# Design review: a minibinder for ribosomal protein bL25

The target is large ribosomal subunit protein bL25 from Sutterellaceae.

Target sequence: MNITASSRQQQGTSASRRLRREAKVPGILYGNNQPASMIALDHNELYYSLQKEKFHSSILTMNLDGAEQLVVLRAFQMHPYKNQVLHADFQRIDPNSNVTMRVPLHFFGAENSPAVKISKGFISHLVSFVEVTCLPKDLPEFIDVDESGMTALDTLRVADLKLPENVTAANPEQPVATVTVIADESAAPEAAAAPEAAAAAPAATEAPAESK

Starting binder: GREEEFIRVAKEQYRRLTAFSVTGRFAMERAAADLLWAANQLGLMELYEESVRFVERRFRERGLLESEELLPPEEAVRIVDRIFDEFLEERRQ

Every structure and effect on binding described here comes from computation, not experiment.

## Round 1: positions 21 and 25

The starting binder, our first reference, takes two swaps: S to L at position 21 and R to L at position 25. S21 hydrogen-bonds through its backbone to target E131, and R25 hydrogen-bonds to target N33. The variant shows a large predicted loss in affinity. It has no reliable pose, and the swaps' effects cannot be separated.

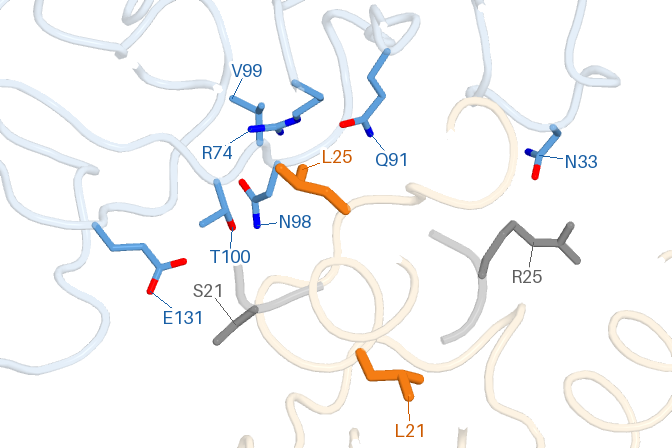
Leucines 21 and 25 overlaid on the reference pose near target E131 and N33, with old side chains gray, new ones orange and target residues blue. In every panel, a dashed line is a polar contact in that particular model; the text follows the consensus of the predictions, so the two can differ.

## Round 2: position 25

R to S at position 25 shortens the helix 2 side chain that reaches target N33. Predicted affinity falls relative to the reference. The new contacts are uncertain, but losing arginine's reach or charge may be responsible.

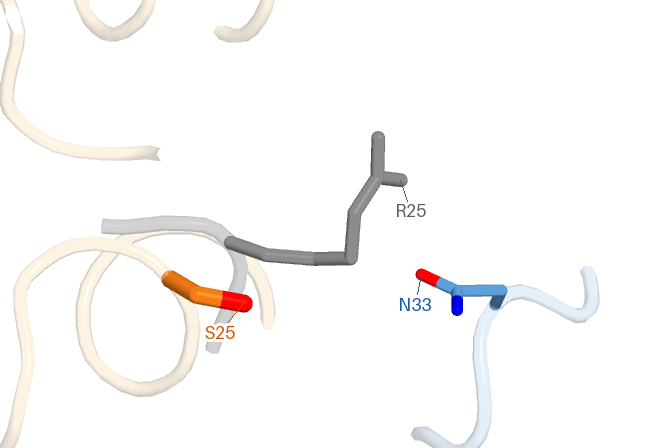
R to S at position 25, beside target N33.

## Round 3: position 25

R to D at position 25 makes the same partner of target N33 acidic. Once this swap is made, the modelled interaction is severely undermined. No dependable pose emerges. Aspartate fares worse than serine, which suggests that charge matters here.

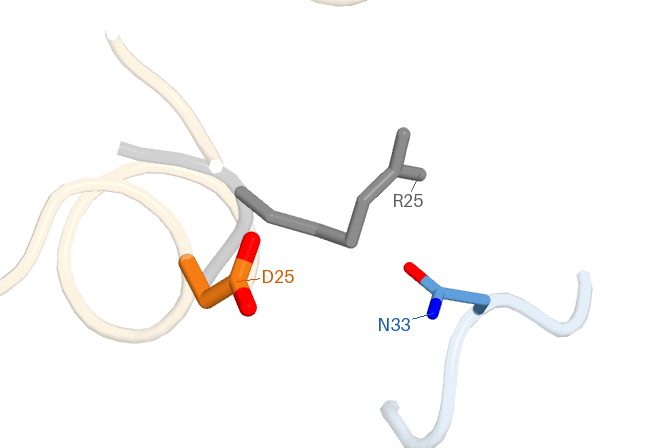
R to D at position 25, beside target N33.

## Round 4: position 48

Y to I at position 48 replaces a helix 3 residue that only grazes target A36. Predicted affinity is compromised, and the binder's placement becomes uncertain. So faint a contact does not explain the loss.

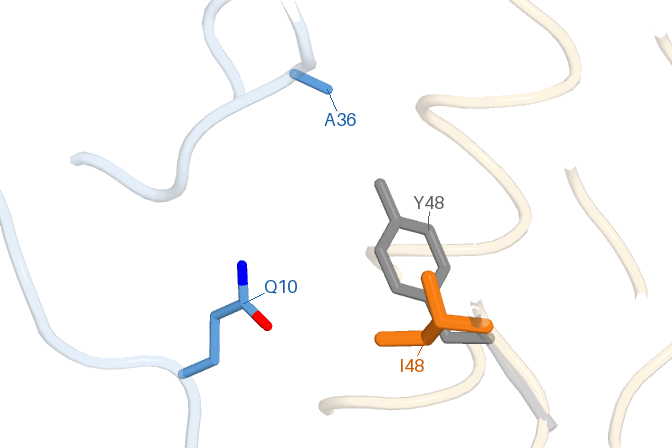
Y to I at position 48, near target Q10 and A36.

## Round 5: position 33

A to L at position 33 enlarges a helix 2 residue resting against target Y30. The computed result is a large loss in affinity. The pose is unresolved, but a space that suits alanine's methyl group probably cannot hold leucine.

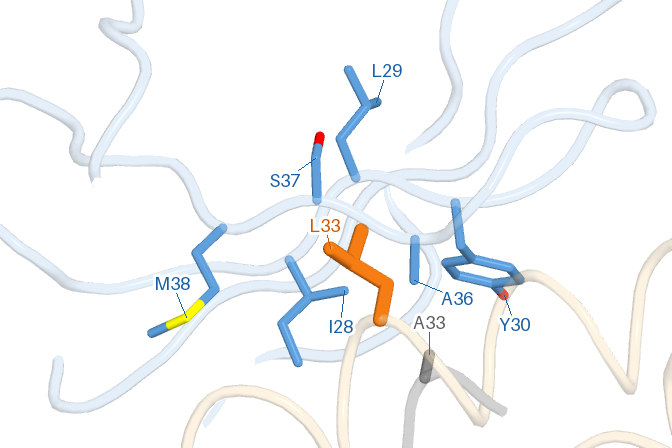
A to L at position 33, overlaid on the reference pose near target I28 and Y30.

## Round 6: position 29

E to F at position 29 replaces a helix 2 glutamate that lies against target G31 and hydrogen-bonds to the backbone of target N33. Predicted affinity falls sharply. No pose is trustworthy, though a bulky ring may fit poorly against this polar target loop.

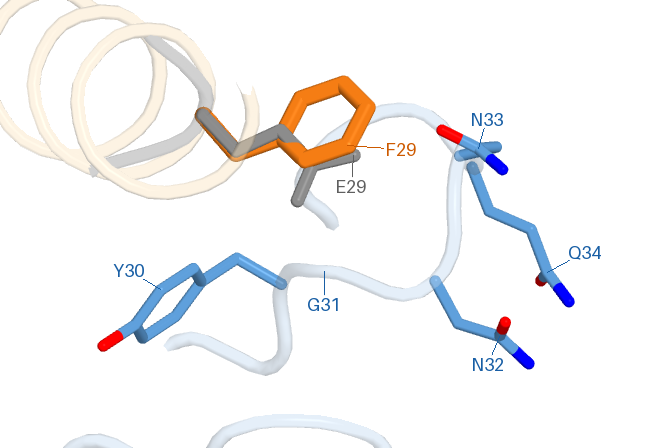
E to F at position 29, overlaid on the reference pose near target G31 and N33.

## Round 7: position 18

T to E at position 18 alters a loop residue with no consistent target contact. With this swap, the modelled interaction is greatly strengthened. E18 forms a salt bridge with target R102, likely because glutamate supplies the length and negative charge that threonine lacks. This variant becomes the reference.

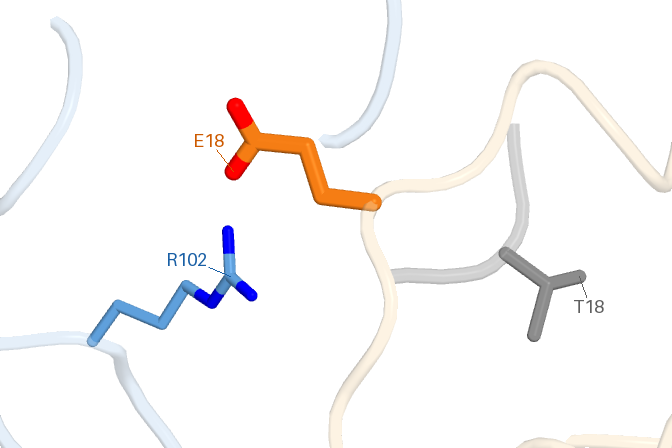
T to E at position 18 beside target R102, with the earlier binder overlaid on the new pose.

## Round 8: positions 19 and 33

A to I at position 19 accompanies A to L at position 33. A19 brushes target R102, while A33 sits against target Y30. Predicted affinity is heavily compromised, with no reliable pose. Given round 5, L33 could account for this, leaving I19 unjudged.

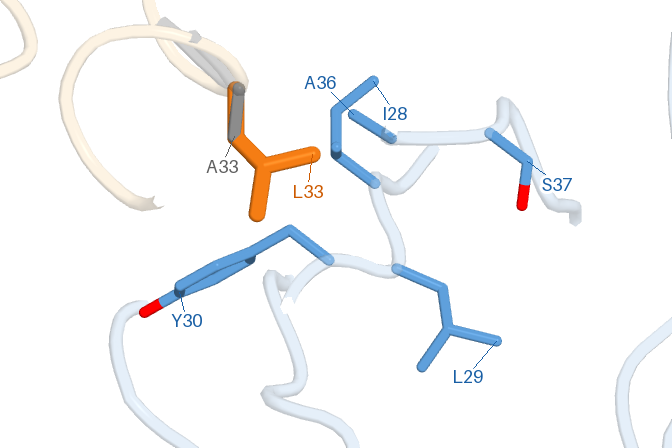
A to L at position 33, overlaid on the reference pose near target Y30 and A36.

## Round 9: positions 20 and 40

The swaps are F to I at position 20 and N to E at position 40. Loop residue F20 contacts target R74, T100 and E131. N40, in helix 2, touches target M38 and shares a backbone hydrogen bond with target G12. The pair brings a predicted gain in affinity.

I20 now rests on target R102, while E40 keeps the M38 contact and forms a salt bridge with target R8. That charge pair plausibly helps, but neither swap is tested alone. Both enter the reference.

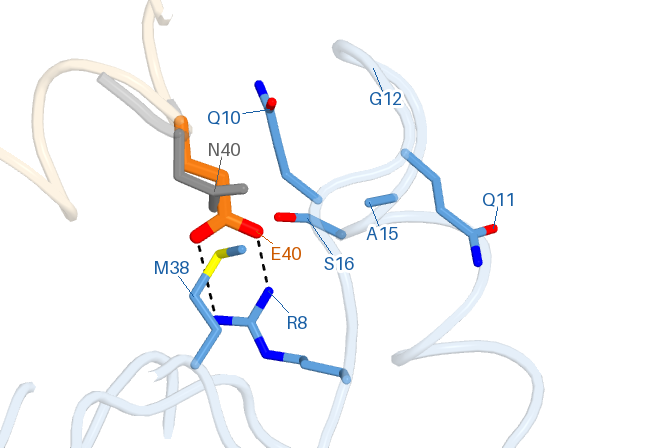
N to E at position 40, near target R8, G12 and M38.

## Round 10: positions 16 and 29

R to M at position 16 joins E to Y at position 29. R16, in helix 1, leans on target Q77, and E29 meets target G31 and N33. Computed affinity falls far below the reference. M16 still touches Q77, while Y29 keeps glutamate's contacts and adds others with target Y30 and N33. These contacts do not explain the drop, though round 6 also points to trouble with a ring here.

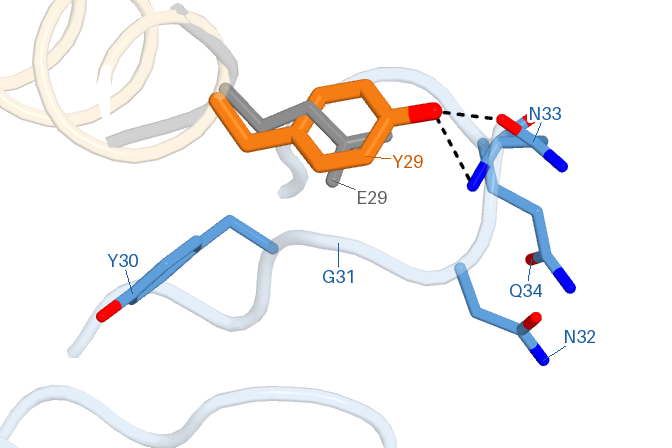
E to Y at position 29, near target Y30, G31 and N33.

## Round 11: positions 25 and 41

R to L at position 25 comes with Q to K at position 41. R25 hydrogen-bonds to target N33, and Q41 skims target S16. Together the swaps badly undermine the predicted interaction, leaving no clear pose. Earlier results at position 25 make arginine's removal a likely cause, but K41 may contribute.

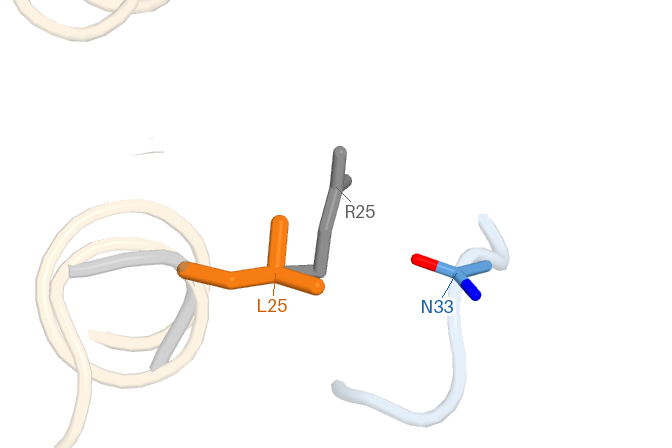
R to L at position 25, overlaid on the reference pose beside target N33.

## Round 12: positions 16 and 70

This round combines R to Y at position 16 with L to Y at position 70. R16 contacts target Q77, and loop residue L70 lightly touches target T100 and T133. Expected affinity is compromised. Y16 adds a hydrogen bond to Q77, and Y70 stays peripheral. Binder L17 loses target R74, while binder M45 shifts from target Q10 to Q11, so disturbed packing may outweigh the added bond.

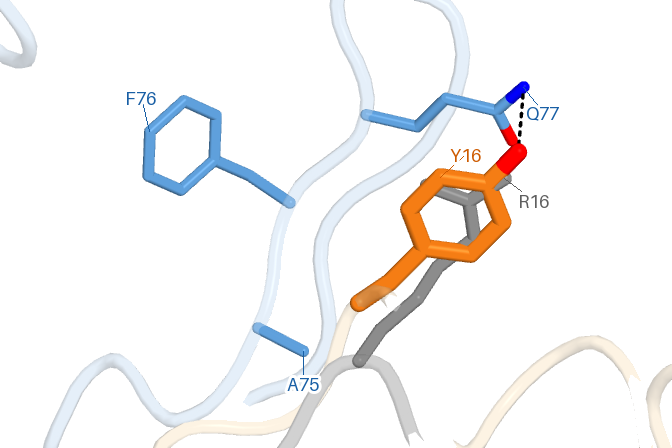
R to Y at position 16, near target A75, F76 and Q77.

## Round 13: position 26

F to E at position 26 removes a helix 2 ring lying against target R74 and Q91. The variant shows a predicted gain in affinity. E26 hydrogen-bonds to Q91, and binder I20 gains contacts with target R74 and T100. An acid probably suits this polar, arginine-flanked patch better and may let the binder loop settle closer. The swap joins the reference.

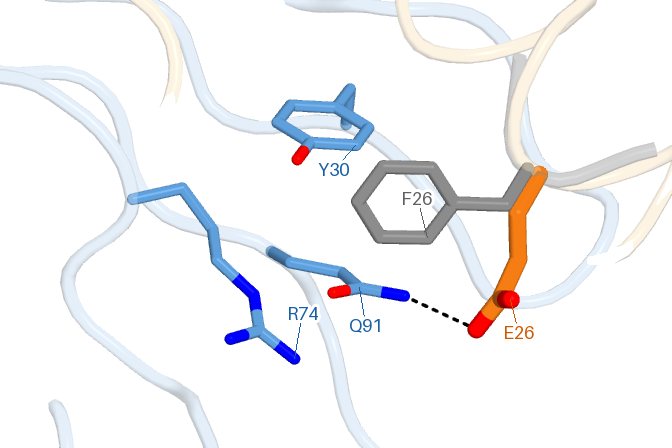
F to E at position 26, near target Y30, R74 and Q91.

## Round 14: position 43

G to Y at position 43 adds a side chain where a binder loop just reaches target T13. Predicted affinity stays about level. Y43 lies against target Q11 and G12 and hydrogen-bonds to target S14 and the Q11 backbone. Losing glycine's backbone freedom may offset these contacts, as may binder I20 leaving target T100. The reference keeps glycine.

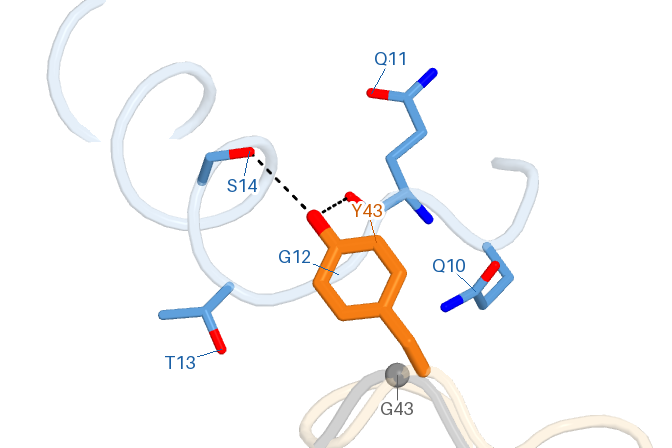
G to Y at position 43, near target Q11, G12 and S14.

## Round 15: position 30

R to I at position 30 changes a helix 2 residue packed against target Y30. Once it is made, the modelled interaction is greatly weakened. I30 still touches Y30, but binder R16 moves from target Q77 to A75 and D89. Binder Q13 loses its hydrogen bond to target H87, and binder L17 leaves target R74. R30 may therefore help hold the surrounding interface in place.

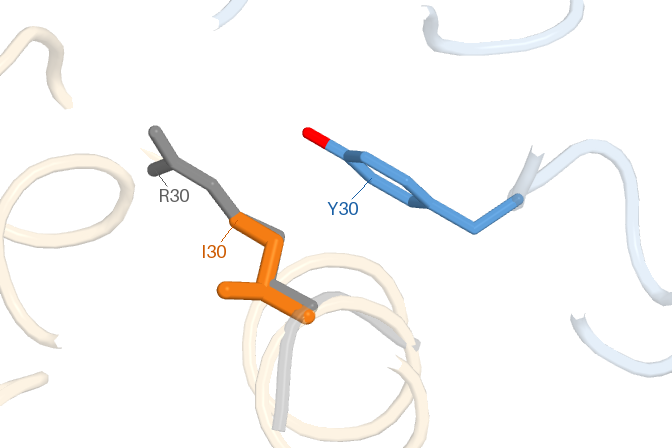
R to I at position 30, beside target Y30.

## Round 16: position 40

E to D at position 40 shortens the acid that pairs with target R8 and touches target M38. Predicted affinity is essentially unaltered. D40 keeps both contacts and adds a backbone hydrogen bond with target G12, suggesting that either acid is long enough. The reference retains E40.

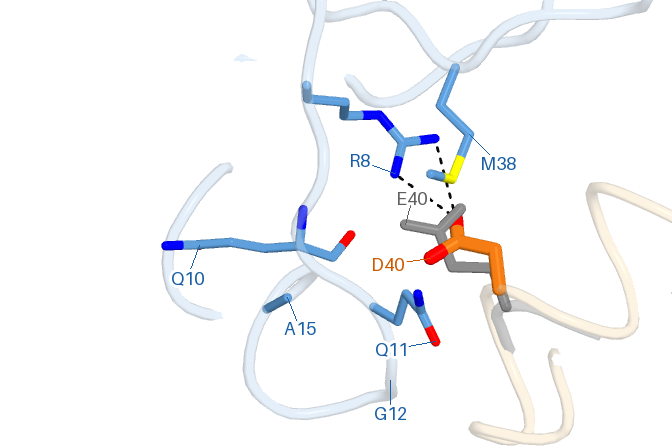
E to D at position 40, near target R8, G12 and M38.

## Round 17: positions 29 and 40

E to D at position 29 is paired with E to D at position 40. E29 engages target G31 and N33, and E40 engages target R8 and M38. The prediction is no appreciable change in affinity. D40 holds both partners, while D29 only grazes target Y30 and G31. Binder I20 loses target R74, and neither position 25 nor 29 hydrogen-bonds to N33, so those bonds appear dispensable here. The reference stands.

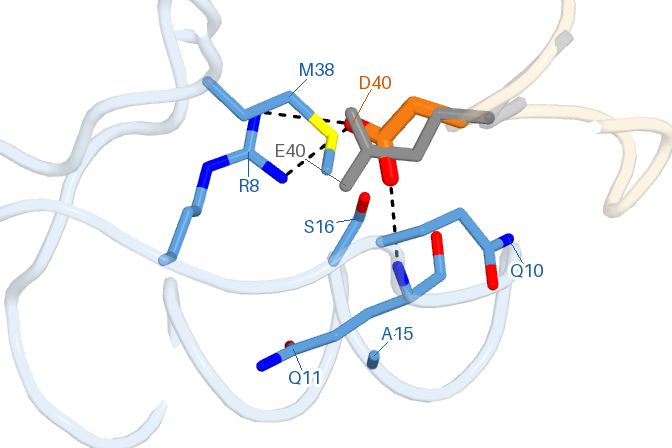
E to D at position 40, near target R8, S16 and M38.

## The best design

The round 13 variant ranks highest, far above the start in predicted affinity. It carries T to E at position 18, F to I at position 20, F to E at position 26 and N to E at position 40.

Final binder: GREEEFIRVAKEQYRRLEAISVTGREAMERAAADLLWAAEQLGLMELYEESVRFVERRFRERGLLESEELLPPEEAVRIVDRIFDEFLEERRQ

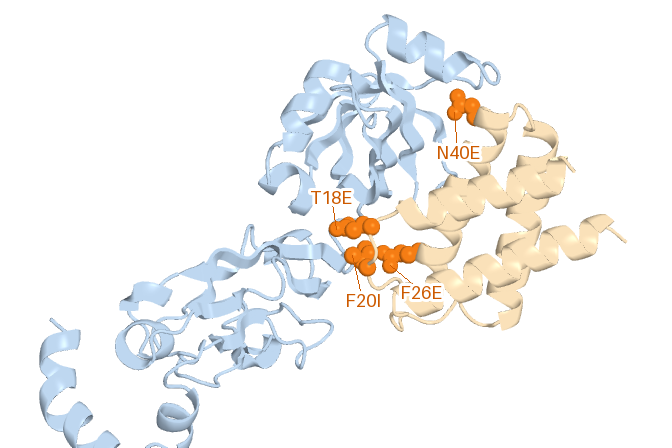
The final complex, with the target pale blue, the binder pale orange and side chains that differ from the start as orange spheres.

## What this target wants

The predictions favor acids facing the target's basic and polar patches. In the final model, binder E18 forms its salt bridge with target R74 while resting on target R102, and binder E26 hydrogen-bonds to target Q91. Either E or D at position 40 can pair with target R8.

Packing comes from binder I20 on target R74, T100 and R102, and from binder R30 and A33 on target Y30. Binder L36 and W37 add hydrophobic contact around target I28, M38 and H87, although neither is varied.

The predictions also favor keeping arginine at binder positions 25 and 30, alanine at 33, tyrosine at 48 and an acid at 29. They disfavor an acid at 25, a ring at 29 and bulk at 33, and they do not reward extra contacts alone.